Scientist: What surface does this antibody Fv cover on its target, the thioredoxin domain of human thioredoxin domain-containing protein 11? These are the sequences, numbered sequentially along each chain.

Target: IPAKPPVSFFSLRSPVLDLFQGQLDYAEYVRRDSEVVLLFFYAPWCGQSIAARAEIEQAASRLSDQVLFVAINCWWNQGKCRKQKHFFYFPVIYLYHRSFGPIEYKGPMSAVYIEKFVRRVMK

Starting Fv: VH: QVQLVQSGAEVKKPGASVKVSCKAFGYKFIYSEMHWVRQAPGQGLEWVGWIKPFLGITNYAQKFQGRVTMTRDTSISTAYMELSRLRSDDTAVYYCARNNAERDALDIWGQGTMVTVSS VL: DIQMTQSPSSVSASVGDRVTIACRASESISSKLNWYQQRPGKAPQLLIYAASSLQSGVPSRFSGSGSGTDFTLTINSLQPEDFATYYCQQSYGDPLTFGGGTKLEIK

Colleague: It covers a patch of helices, strands and loops that mixes hydrophobic side chains with polar and charged ones. Every structure and outcome here is computed, and none comes from a binding measurement. The starting Fv has no reliable predicted placement on the target.

Scientist: The first trial is VH Asn99→Tyr, in CDR-H3. What happens?

Colleague: Predicted binding is unchanged and still poor. Neither the small amide nor the aromatic ring gives a dependable pose, so there are no contacts to compare. The starting design remains the parent sequence, the best so far, on which changes are made.

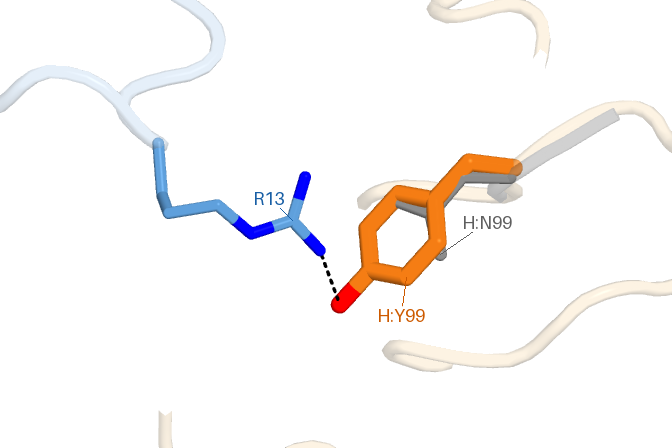
VH Asn99→Tyr near target Arg13, with the old side chain gray, the new one orange and the target blue. Only one of the repeated predictions is pictured each time, with dashes for its possible hydrogen bonds; the text follows the consensus of the predictions, so the two can differ.

Scientist: What about VH Phe54→Leu with VH Asn59→Met, both in CDR-H2?

Colleague: The pair is just as poor by the score and is dropped. With aliphatic side chains replacing a ring and an amide, the Fv's placement stays uncertain.

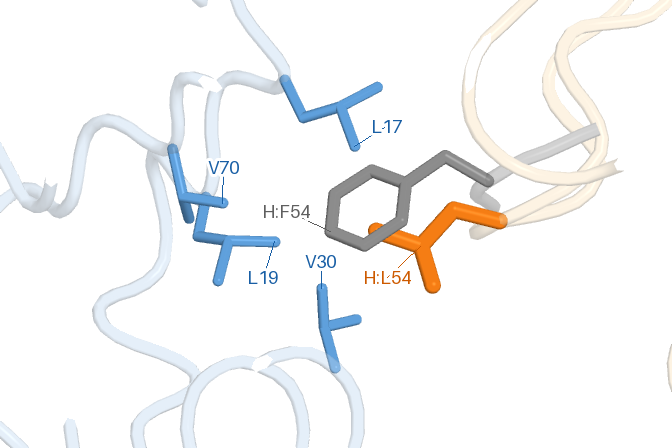
VH Phe54→Leu with target Leu17, Leu19, Val30 and Val70.

Scientist: And VH Ser32→Lys, in CDR-H1?

Colleague: Predicted binding is improved, and this becomes the parent sequence. A credible pose appears, in which the lysine forms a salt bridge with target Asp65. Its reach and positive charge, which serine lacks, plausibly help settle the Fv.

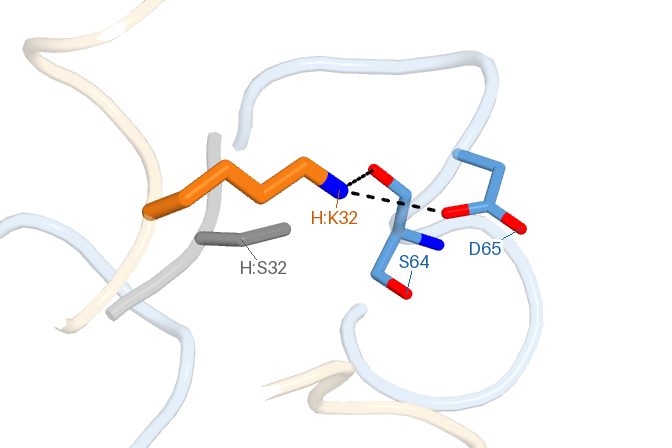
VH Ser32→Lys with target Ser64 and Asp65.

Scientist: What does VH Arg103→Pro do in CDR-H3?

Colleague: It leaves predicted binding essentially unchanged and is not kept. Neither residue contacts the target consistently, which may explain the tolerance. Elsewhere, VH Asn99 gains a hydrogen bond to target Arg13, while VH Tyr31 loses one to target Ser34.

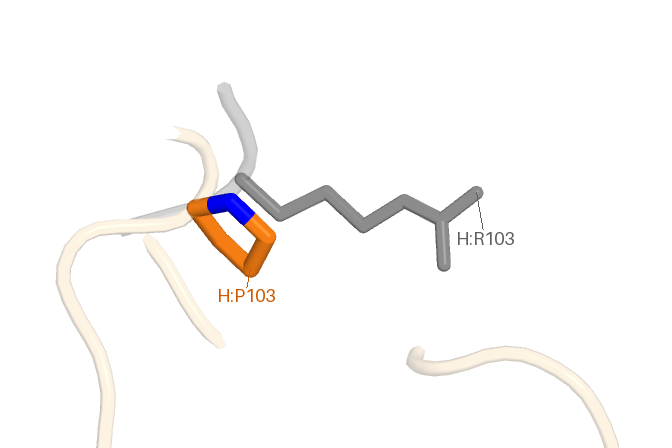
VH Arg103→Pro, with no target residue near enough to draw.

Scientist: How does VH Phe54→Ile fare?

Colleague: It is far inferior by the score, so phenylalanine stays. In the parent sequence, the ring rests against target Leu17, Leu19, Tyr26 and Val30, and the residue's backbone hydrogen-bonds to that tyrosine. With isoleucine, the pose becomes unreliable. A smaller, branched side chain probably cannot cover this hydrophobic patch as a flat ring does.

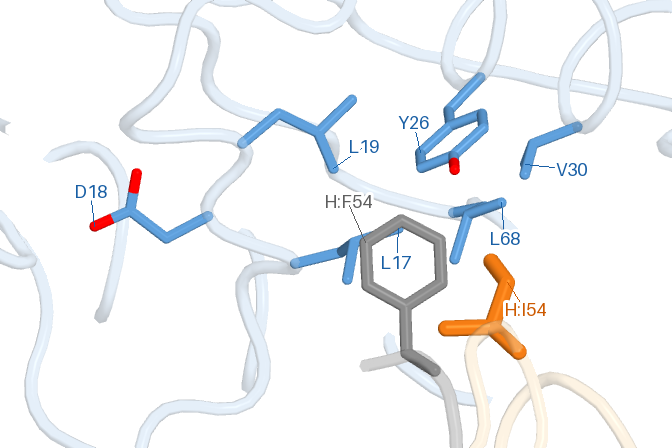
VH Phe54→Ile with target Leu17, Leu19, Tyr26 and Val30.

Scientist: What about VL Pro95→Thr, in CDR-L3?

Colleague: Predicted binding is greatly improved, and the change joins the parent sequence. Neither residue holds a contact with the target, so the effect appears indirect. VL Ser91 gains a backbone hydrogen bond to target Arg13, and VL Asp94 now lies against target Leu12. VH Tyr31 trades its hydrogen bond to target Ser34 for contact with target Val67. Removing proline's backbone constraint may let CDR-L3 fit the target loop better.

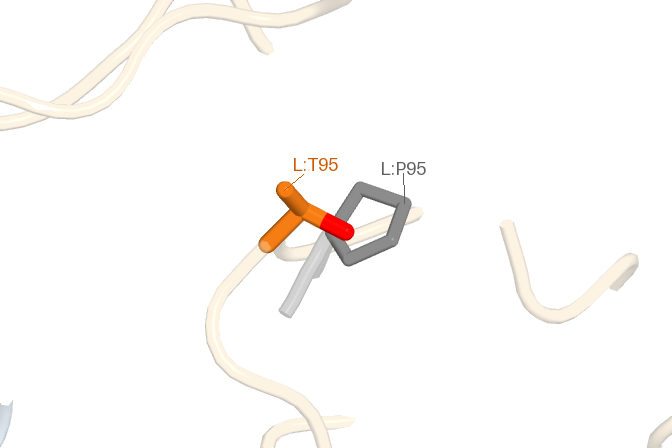
VL Pro95→Thr, with no target residue within drawing range.

Scientist: Suppose VH Glu33→Lys, in CDR-H1, is combined with VH Phe54→Leu?

Colleague: Predicted binding is sharply reduced, and both are discarded. The glutamate forms a salt bridge with target Arg13 and the phenylalanine covers the hydrophobic patch, whereas the variant cannot be placed with confidence. Lysine could repel the arginine and leucine could underfill the patch, but this trial cannot separate the two.

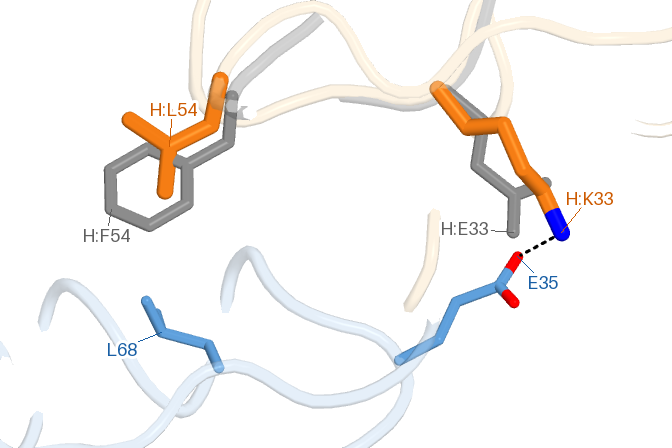
VH Phe54→Leu and VH Glu33→Lys near target Glu35 and Leu68, with the old binder laid onto the new pose.

Scientist: And VH Tyr31→Leu in CDR-H1, with VH Ala101→Phe in CDR-H3?

Colleague: That design is inferior by the score, so the parent sequence stands. The tyrosine contacts target Val67 and Leu68 and hydrogen-bonds to the latter's backbone. Leucine, with no hydroxyl, keeps only the packing against target Leu68. The alanine grazes target Pro15, Ser61 and Ser64, while phenylalanine sits against target Ser14 and Pro15. New contacts elsewhere with target Arg13 and Ser64 apparently do not compensate, and either change could be responsible.

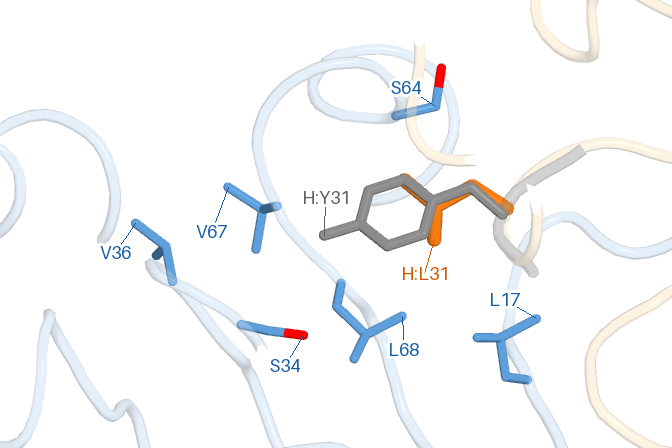
VH Tyr31→Leu with target Leu17, Ser34, Val67 and Leu68.

Scientist: What comes of VH Ile57→Glu, in CDR-H2?

Colleague: Predicted binding is reduced, and isoleucine stays. It only brushes target Leu12, and glutamate makes no lasting contact. Although contacts appear elsewhere, including a salt bridge from VH Lys28 to target Asp33, both VH Trp50 and VL Ser91 lose hold of target Arg13. A charge beside the leucine may disturb the fit around that loop.

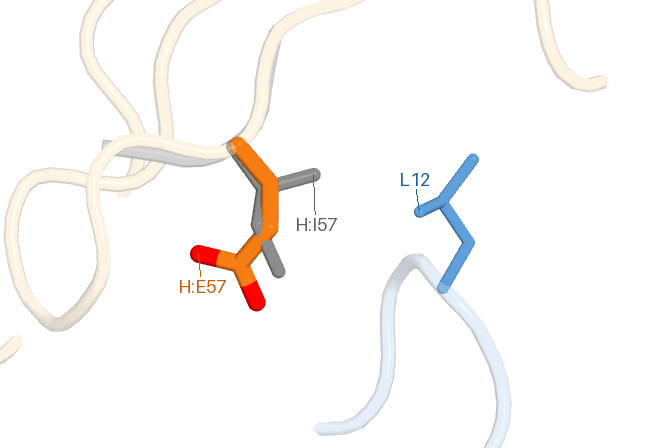
VH Ile57→Glu with target Leu12.

Scientist: How about VH Phe54→Trp?

Colleague: By the score it is inferior, and it is not adopted. Tryptophan keeps most of phenylalanine's contacts but loses the one with target Val70. VH Tyr31 shifts from target Val67 to target Val30 and Asp33, and VL Asp94 leaves target Leu12. The larger ring may nudge the Fv into a less favorable position.

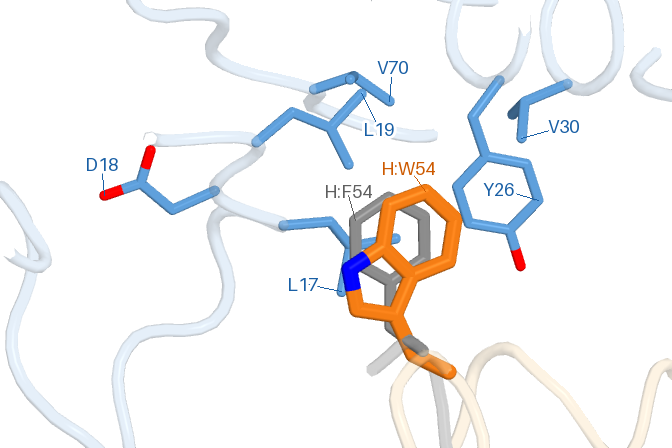
VH Phe54→Trp with target Leu17, Leu19, Tyr26, Val30 and Val70.

Scientist: What happens with VH Tyr31→Thr and VH Glu33→Asp together?

Colleague: Predicted binding is about unchanged, and the parent sequence is retained. Threonine gives up tyrosine's packing and hydrogen bond, merely skimming target Leu17 and Leu68. The shorter acid hardly reaches target Arg13, losing the salt bridge. Meanwhile, VH Lys28 engages target Asp33, Ser34 and Leu68, which may offset those losses.

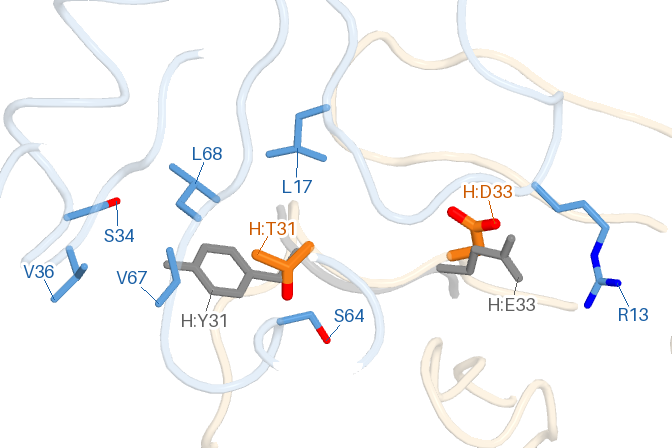
VH Tyr31→Thr and VH Glu33→Asp with target Arg13, Leu17, Val67 and Leu68.

Scientist: And VH Lys52→Asn, in CDR-H2?

Colleague: This is far inferior by the score, so lysine remains. It hydrogen-bonds to the backbone of target Leu12 and Ser14, and with asparagine no trustworthy pose emerges. The short, neutral amide probably cannot reach the carbonyls that lysine's amine does.

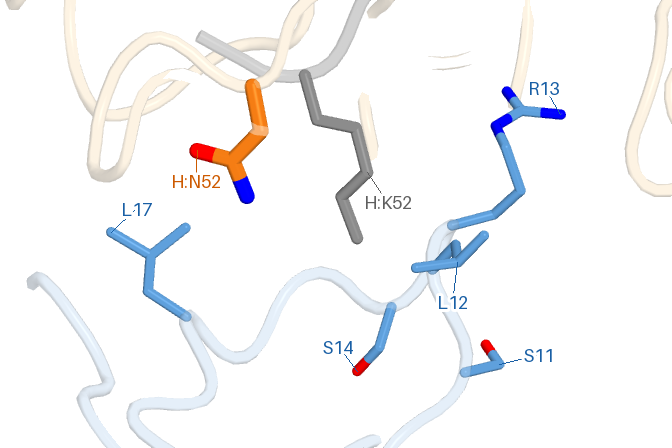
VH Lys52→Asn with target Leu12, Arg13 and Ser14.

Scientist: What about VH Lys32→Thr with VH Glu102→Ser, in CDR-H1 and CDR-H3?

Colleague: The pair is superior by the score and becomes the parent sequence. Threonine gives up the salt bridge to target Asp65 and has no persistent contact. Where glutamate lies against target Ser61, serine makes a backbone hydrogen bond to target Ser64. VH Lys28 pairs with target Asp33, and VH Tyr31 moves from target Val67 to target Leu17 and Val30, though VH Phe54 loses its hydrogen bond. Smaller side chains may let the loops seat better, but neither change can be credited alone.

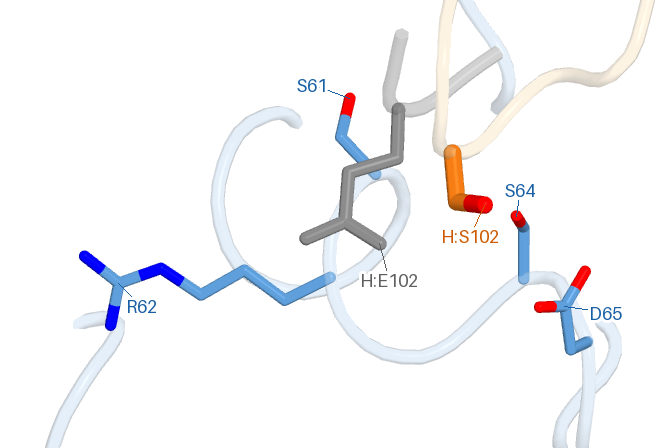
VH Glu102→Ser with target Ser61, Arg62, Ser64 and Asp65.

Scientist: What does VH Thr32→Ser do?

Colleague: Predicted binding is practically unchanged, and threonine stays. Neither residue engages the target steadily. VH Tyr31 and VH Phe54 regain hydrogen bonds to target Ser34 and Tyr26, respectively, while VH Tyr31 loses packing against target Asp33. Since serine is the starting residue, the earlier benefit of lysine seems to depend on the surrounding sequence.

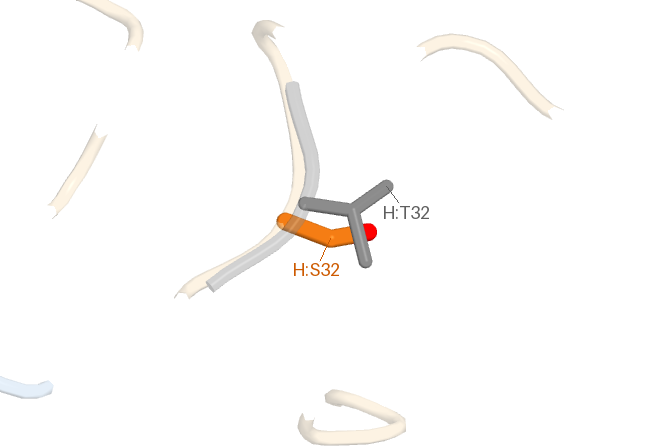
VH Thr32→Ser, with no target residue close enough to show.

Scientist: Which design is best overall?

Colleague: The one carrying VH Ser32→Thr, VH Glu102→Ser and VL Pro95→Thr. It is far superior to the start by the score, with a confidently predicted interface.

Final Fv: VH: QVQLVQSGAEVKKPGASVKVSCKAFGYKFIYTEMHWVRQAPGQGLEWVGWIKPFLGITNYAQKFQGRVTMTRDTSISTAYMELSRLRSDDTAVYYCARNNASRDALDIWGQGTMVTVSS VL: DIQMTQSPSSVSASVGDRVTIACRASESISSKLNWYQQRPGKAPQLLIYAASSLQSGVPSRFSGSGSGTDFTLTINSLQPEDFATYYCQQSYGDTLTFGGGTKLEIK

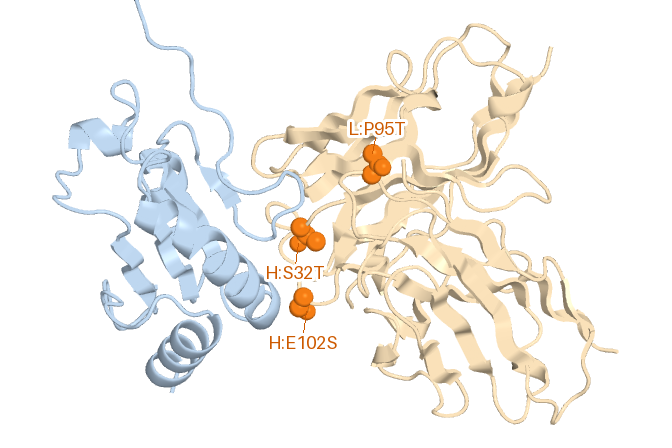
The final complex, with the target pale blue, the binder pale orange and side chains that differ from the start as orange spheres.

Scientist: So what does this target want from a binder?

Colleague: The predictions favor phenylalanine at VH 54, beside VH Leu55, on the hydrophobic patch of target Leu17, Leu19, Tyr26 and Val30. They also favor a long hydrogen-bond donor, VH Lys52, against the target's loop backbone. Target Arg13 is held by the acids VH Glu33 and VH Asp104, with packing from VH Trp50 and VL Leu96 and a backbone hydrogen bond from VL Ser91. VH Lys28 and VH Tyr31 engage target Asp33, although shortening VH 31 and 33 together is tolerated.

Threonine is preferred to proline at VL 95, and small polar residues are favored as a pair at VH 32 and 102. The predictions argue against isoleucine or tryptophan at VH 54, asparagine at VH 52 and glutamate at VH 57, and against combining VH Lys33 with VH Leu54, or VH Leu31 with VH Phe101.